Scientist: What surface does this minibinder cover on its target, bacterial 3-hydroxyanthranilate 3,4-dioxygenase?

Colleague: A patch made up of a strand near the enzyme's C terminus, a helical stretch, and neighbouring loops and strands. All structures and outcomes here are computed, so each verdict reflects a predicted interface rather than a measured affinity.

Scientist: The target sequence is: MNYAPLKAFNLKRWIDEHRELLRPPIGAEMIWKDSQFMVMIIGGPNARRDFHINPGDEFFYQLEGNIVLEYIDRDGKRQRETIREGDVLLLPARTPHSAQRPAHSVGLVVERLREPSEAESYAWHCERCDQKLYELTRGETDLLEDLRRVAAEFNASKSLRTCNACGYVQPVPGLCTKNPGRS

The 91-residue binder starts as: MSDDDLPKGILFVIAILDPVDEDDESEYDVTLTFYDVDMKVLESAERTVAREDIEDGRPVYESESLGVAVTIKPEGDDRGTVEVKPLEDLR

The predicted pose of the binder on its target:
């Protein structure tokens, strides 16, 4: 074990120096991960349509720009919450959620380290009738591998993307974003 | 295109629209990046597209090599979705 002295760093400067890591395809960087907390900086745009289900709470803080957090409440109803620049939000454990992150947005997310007996999952719901279509349970893989597996499992299968209740075929995900021009 | 296959292994597409003139949004430079299941770039392309073509749902790009056409659906302030369809469905 390395007992190096504690060292603070300036997060705004870190963001300025690492903006290319905050864009597709991954768009996220863990600034701390070998602790009881995982702390991530997440940019945009993202093309996700899945809902993440975390056994722990998630803390959100928007550093730059706004996002929309879609989530399923305890009554099973789809909700939308705008997290504006400077806003914070605590998402309770096991709340299915999907963050819609436009270009130019930068957020901080904190999660606790998962216990070995716990699992995370990703779920897809029909965009027309909200029928749950599929759920994938995450293993012990890292963030990048999880994103790849999530996308490959659901997005590549027309049969999984076809709603058994209403027949709507979910589109293969794509994201359009307008660059706001000069930054 | 088969029931269960993505055209040429396309997992998703990112389209970035830049106004050709910052004061006039009649045309956009559209930058497209197609990613495969391993998050690798399959193809990149740039096109200048009229705003009316996007609003009318016309393809902003057709890839003969990937066998697909791309349309853009605006869905809010600065976001939208990209639809990827086989070329034969549009011809």
């Amino acid at each position: 074990m390395n007992y190096a002295p504690l060292k603070a760093f300036n997060l705004k400067r870190w963001i300025d120096e690492h903006r290319e890591l905050l864009r597709p395809p991954i768009g996220a960087e863990m600034i701390w991960k070998d602790s009881q907390f995982m702390v991530m900086i997440i940019g945009g745009p993202n093309a996700r349509r899945d809902f993440h289900i975390n056994p722990g709470d998630e803390f959100f803080y928007q550093l730059e720009g706004n996002i929309v957090l879609e989530y399923i409440d305890r009554d099973g109803k789809r909700q939308r919450e705008t997290i504006r620049e400077g806003d914070v939000l605590l998402l309770p454990a096991r709340t299915p959620h999907s963050a819609q992150r436009p270009a130019h947005s930068v957020g901080l997310v904190v999660e606790r380290l998962r216990e070995p007996s716990e699992a995370e999952s990703y779920a897809w719901h029909c965009e027309r009738c909200d029928q749950k279509l599929y759920e994938l349970t995450r293993g012990e893989t890292d963030l990048l591998e999880d994103l790849r597996r999530v996308a490959a499992e659901f997005n590549a299968s027309k049969s999984l993307r076809t709603c058994n209740a209403c027949g709507y075929v979910q589109p293969v995900p794509g994201l359009c974003t307008k660059n706001p021009g000069r930054s | 295109m088969s029931d269960d296959d993505l055209p040429k292994g396309i997992l998703f597409v990112i389209a970035i629209l830049d106004p050709v003139d910052e004061d006039d949004e009649s045309e956009y430079d559209v930058t497209l990046t197609f990613y495969d299941v391993d998050m690798k770039v399959l193809e990149s392309a740039e096109r200048t597209v009229a705003r009316e073509d996007i609003e009318d749902g016309r393809p902003v790009y057709e890839s003969e090599s990937l066998g697909v056409a791309v349309t853009i659906k605006p869905e809010g302030d600065d976001r939208g979705t990209v639809e990827v369809k086989p070329l034969e469905d549009l011809r």

Each step edits the running best. What does changing binder leucine 11 to lysine do?

Colleague: It is predicted to impair binding, so the starting design stays. Position 11 is in the binder's first strand, but neither version docks reliably, leaving no contacts to explain the loss.

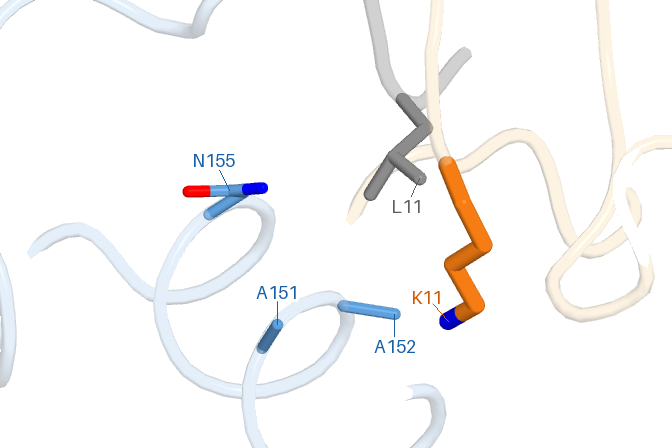
Leucine 11 to lysine near target Ala151, Ala152 and Asn155, with the old side chain gray, the new one orange and target residues blue. The close-ups each come from a single predicted structure, whose polar contacts are dashed; the discussion ignores those that don't recur across predictions.

Scientist: And leucine 11 to tyrosine?

Colleague: Predicted binding is essentially unchanged. The binder's placement remains uncertain, and the edit is set aside.

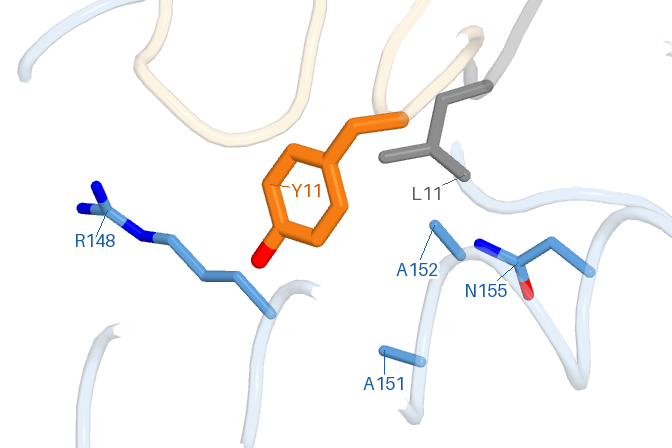
Leucine 11 to tyrosine, with target Arg148, Ala151, Ala152 and Asn155.

Scientist: What about isoleucine 10 to leucine, leucine 11 to tyrosine and glutamate 22 to aspartate together?

Colleague: The modelled interface improves, making this the running best. The binder now docks convincingly, with its Tyr11 against target Arg148 and Ala152, whose aliphatic parts can support a ring. Binder loop residues Leu10 and Asp22 make no consistent contact. Yet tyrosine alone makes no difference, so the credit belongs to the combination.

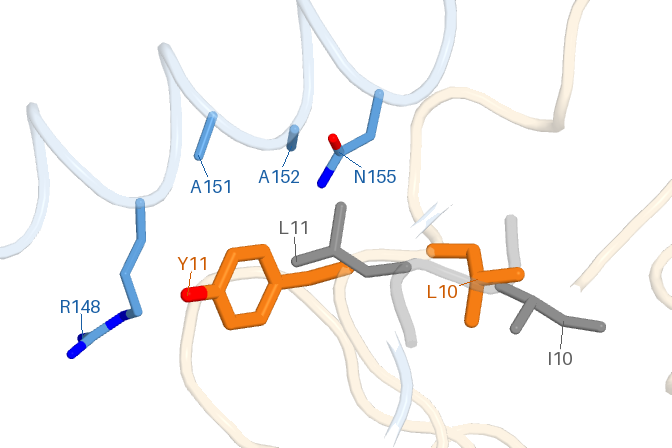
Leucine 11 to tyrosine and isoleucine 10 to leucine, with target Arg148, Ala152 and Asn155.

Scientist: Aspartate 5 to proline, arginine 79 to glutamate and glutamate 83 to valine?

Colleague: These are predicted to diminish binding sharply and are dropped. Beforehand, binder Asp5 touches target Ala156 and hydrogen-bonds to the Lys158 backbone, while binder Arg79 and Glu83, in the sixth strand, meet target Pro102 and Pro171 respectively. Afterwards there is no dependable placement, and no single edit can be blamed.

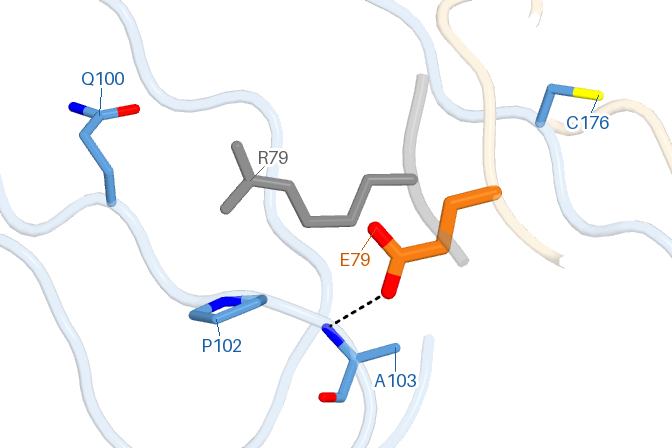
Arginine 79 to glutamate, with target Gln100, Pro102 and Cys176.

Scientist: Aspartate 4 to leucine with arginine 79 to phenylalanine?

Colleague: That pair is predicted to boost binding greatly, and both carry forward. Binder loop position 4 trades a salt bridge with target Lys158 for packing against Ala156 and Ser157. Binder position 79 shifts from target Pro102 to Pro45 and Thr177, whose nonpolar surfaces plausibly suit phenylalanine. Meanwhile, binder Asp5 exchanges packing on target Ala156 for a backbone hydrogen bond, rests against Lys158 and gains a salt bridge to Arg161. The two edits' shares cannot be separated.

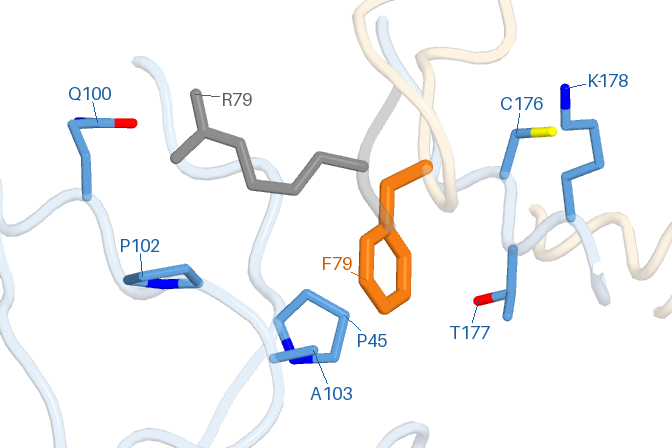
Arginine 79 to phenylalanine, with target Pro45, Pro102 and Thr177.

Scientist: Tyrosine 11 to aspartate, aspartate 18 to glutamine and aspartate 22 to glutamine?

Colleague: The modelled interface deteriorates badly, so none is kept. In the running best, Tyr11 lies against target Arg148 and Ala151, binder Asp18 hydrogen-bonds to target Asn179, and binder Asp22 forms a salt bridge with target Arg182. The variant no longer docks reliably, perhaps because all three attachments change at once.

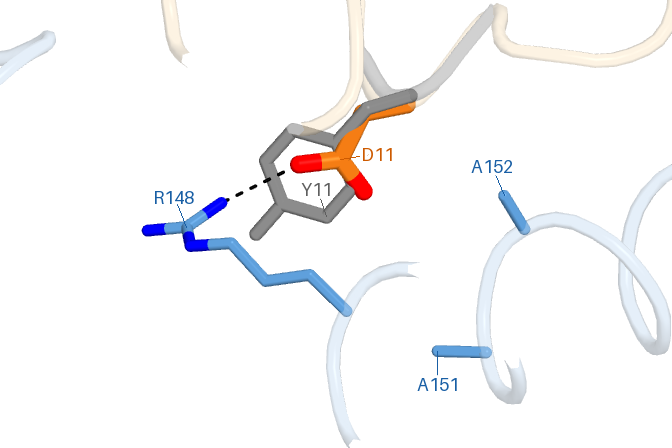
Tyrosine 11 to aspartate, with target Arg148, Ala151 and Ala152.

Scientist: Leucine 6 to tyrosine and glutamate 83 to valine?

Colleague: They are predicted to impair binding severely and are discarded. Like the leucine, binder Tyr6 reaches from its loop to target Val172, and it adds contacts with Asn155 and Ala156. However, binder position 83 lets go of target Pro171, and binder Val82 and Val84 lose their backbone hydrogen bonds to target Gly174 and Val172. Lost strand pairing probably outweighs the new contacts, though either edit could cause it.

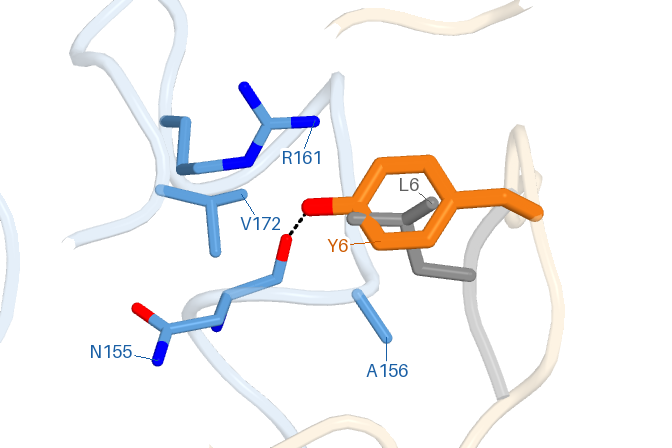
Leucine 6 to tyrosine, with target Asn155, Ala156 and Val172.

Scientist: How does glutamate 75 to phenylalanine fare?

Colleague: It is predicted to improve binding and joins the running best. The glutamate, in the binder's fifth strand, has no regular partner, whereas the ring lies against target Val68 and Arg80. Covering the valine and the arginine's aliphatic stem may account for the gain.

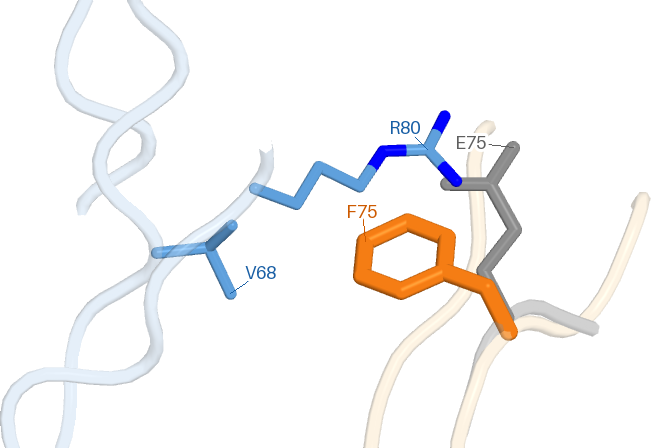
Glutamate 75 to phenylalanine, with target Val68 and Arg80 and the old binder overlaid on the new pose.

Scientist: Tyrosine 11 to glutamine, aspartate 18 to tryptophan and glutamate 83 to methionine?

Colleague: Together they are predicted to diminish binding greatly, and the running best stands. There, Tyr11 contacts target Arg48, Ala151 and Asn155, binder Asp18 hydrogen-bonds to target Asn179, and binder Glu83 touches target Pro171 near the like-charged Glu127. Methionine would remove that repulsion, but the variant has no trustworthy placement in which to judge each edit.

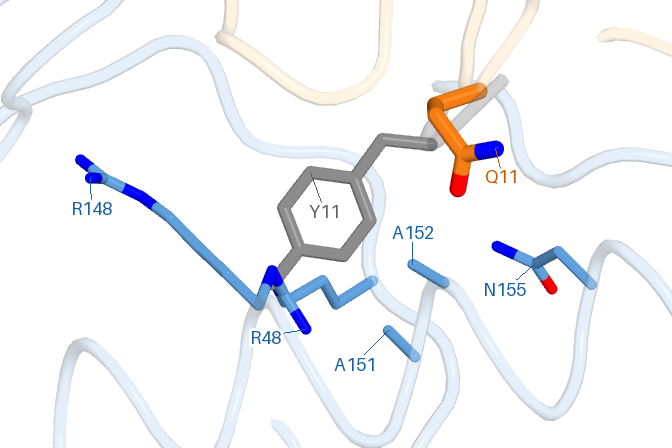
Tyrosine 11 to glutamine, with target Arg48, Ala151 and Asn155.

Scientist: Leucine 10 to lysine?

Colleague: The modelled interface deteriorates sharply, so leucine stays. By this step, binder Leu10 nestles against target Val172, and its backbone hydrogen-bonds to target Asn155. With lysine the docking becomes uncertain, suggesting that a charge is poorly tolerated at this nonpolar contact.

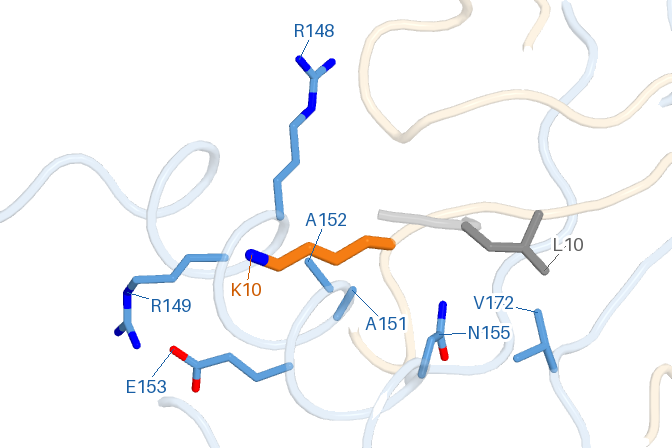
Leucine 10 to lysine, overlaid on the earlier design's pose, with target Arg148, Asn155 and Val172.

Scientist: Alanine 15 to methionine?

Colleague: The modelled interface holds about level, and alanine is retained. Either residue, in the binder's first strand, touches target Cys176 and makes backbone hydrogen bonds with Leu175 and Thr177, so the longer side chain seems to add little. Binder Asp22 gains a salt bridge to target Arg182 without evident benefit.

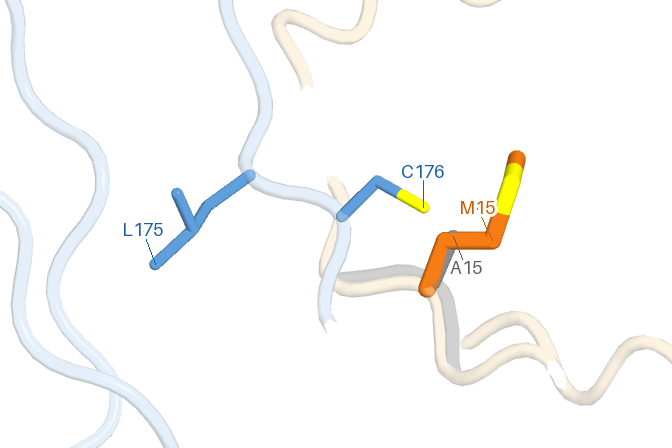
Alanine 15 to methionine, with target Leu175 and Cys176.

Scientist: Phenylalanine 12 to asparagine plus valine 82 to leucine?

Colleague: This step is predicted to impair binding heavily and is not kept. Binder Phe12 spans target Pro45, Asn46 and Ala47; asparagine hydrogen-bonds to the latter two but leaves the proline. Binder Leu82 still touches target Gly174 and Leu175, yet loses valine's backbone bond to Gly174 and its contact with Cys176. Binder Leu10, Tyr11 and Leu17 also lose packing. The new contacts apparently cannot compensate, and either edit may be responsible.

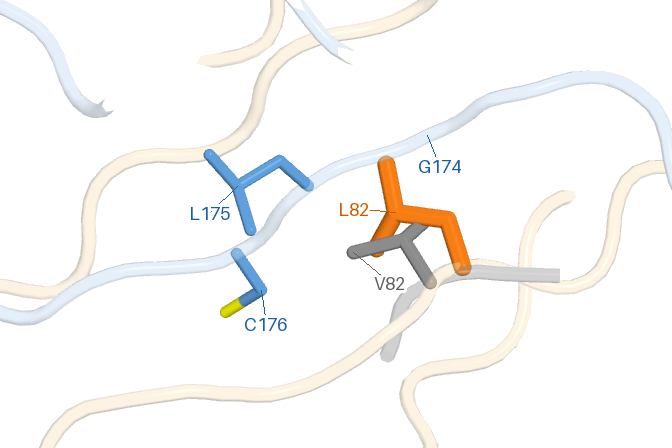
Valine 82 to leucine, with target Gly174, Leu175 and Cys176.

Scientist: Leucine 4 to alanine and phenylalanine 75 to valine?

Colleague: Predicted binding hardly moves, and the running best stays. The smaller residues only graze target Ala156 and Arg80 respectively, the contact with target Val68 goes, and binder Asp78 loses a backbone bond to target Lys178. The contacts don't explain why this costs so little.

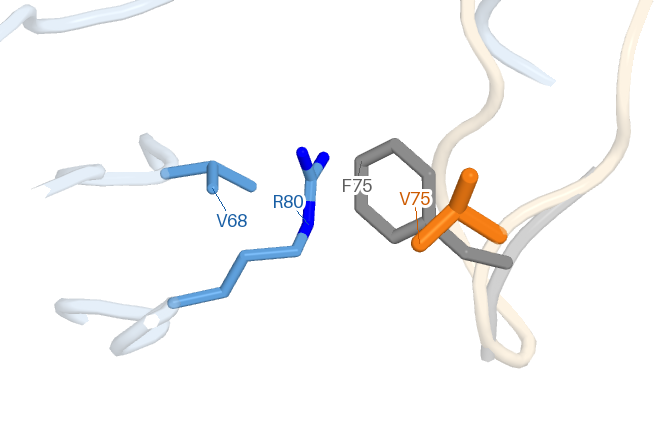
Phenylalanine 75 to valine, with target Val68 and Arg80.

Scientist: Valine 82 to glutamine?

Colleague: That is predicted to diminish binding steeply, so valine remains. Glutamine keeps the backbone bond to target Gly174 and adds a hydrogen bond to the Leu175 backbone, but leaves Cys176. Despite some gains elsewhere, binder Leu10 loses target Asn155 and Val172, and binder Tyr11 loses target Arg48. A longer, polar side chain may shift how the binder sits.

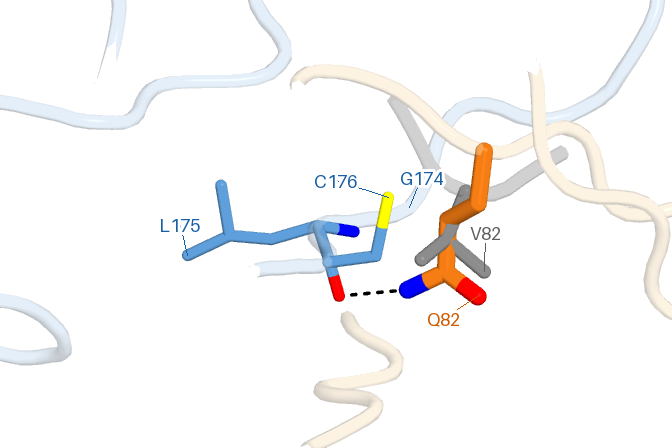
Valine 82 to glutamine, with target Gly174, Leu175 and Cys176 and the old binder overlaid on the new pose.

Scientist: Valine 13 to tyrosine with isoleucine 72 to valine?

Colleague: The modelled interface deteriorates severely, and both are dropped. Binder Val13 pairs its backbone with target Pro173 and Leu175, and binder Ile72, in the fifth strand, touches target Cys176. The variant cannot be placed with confidence. Tyrosine might crowd the pairing, or the shorter valine might leave a gap.

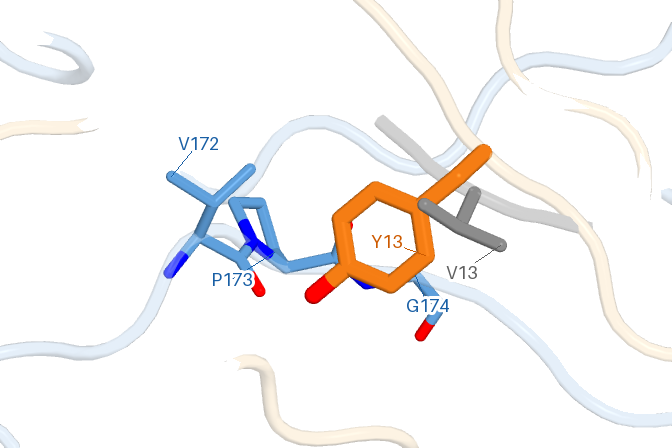
Valine 13 to tyrosine, overlaid on the earlier design's pose, with target Val172, Pro173 and Gly174.

Scientist: Aspartate 5 to isoleucine?

Colleague: It is predicted to impair binding, so aspartate stays. Isoleucine makes no lasting contact, giving up the salt bridge to target Arg161, the backbone bond to Ala156 and the packing against Lys158. Binder Asp3 also loses hydrogen bonds to target Ser157 and Lys158, suggesting that Asp5 anchors this binder loop.

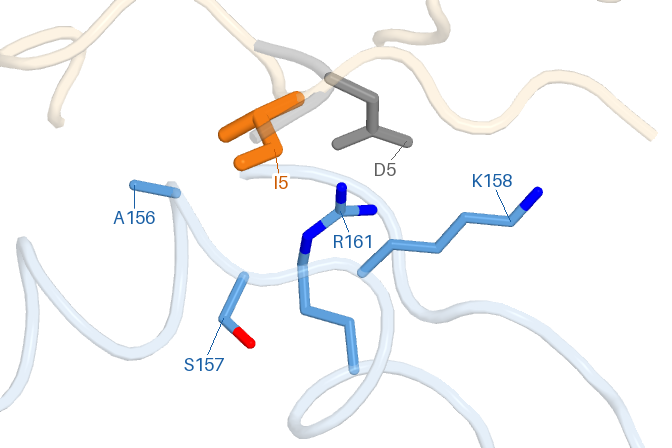
Aspartate 5 to isoleucine, with target Ala156, Ser157, Lys158 and Arg161.

Scientist: Which design is best overall?

Colleague: The one from step eight, predicted to improve binding greatly over the start, with a confidently modelled interface. Its edits leave Leu4, Leu10, Tyr11, Asp22, Phe75 and Phe79 in the binder: MSDLDLPKGLYFVIAILDPVDDDDESEYDVTLTFYDVDMKVLESAERTVAREDIEDGRPVYESESLGVAVTIKPFGDDFGTVEVKPLEDLR

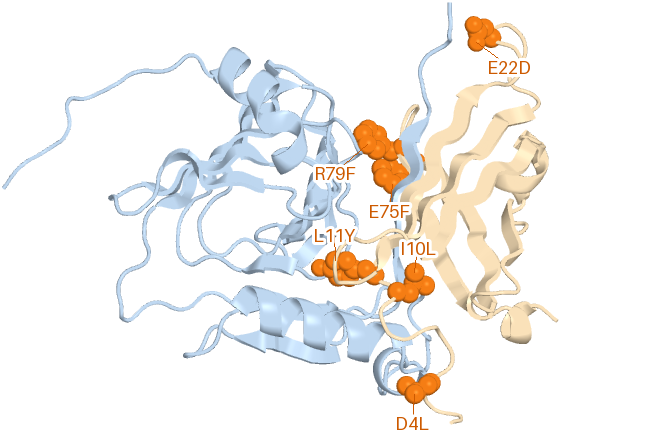
The whole final complex, with the target pale blue, the binder pale orange and side chains that differ from the start as orange spheres.

Scientist: So what does this target want from a binder?

Colleague: The predictions favor backbone pairing along target Val172 to Asn179, supplied by binder Val13, Ala15 and Leu17 on one side and Asp78, Gly80, Val82 and Val84 on the other. Single edits support three binder side chains: compact, nonpolar Val82 by target Cys176, hydrophobic Leu10 by target Val172, and acidic Asp5 by target Arg161. Phenylalanine is favored over glutamate at binder position 75, although smaller nonpolar residues at 75 and 4 together do about as well.

Combined edits suggest, less firmly, keeping aromatic rings at binder positions 11, 12 and 79, and binder Asp18 facing target Asn179. The predictions disfavor lysine at binder position 10 or 11, a long polar residue at 82, replacing the acid at 5 with a hydrophobe, and extra contacts gained at the expense of strand pairing.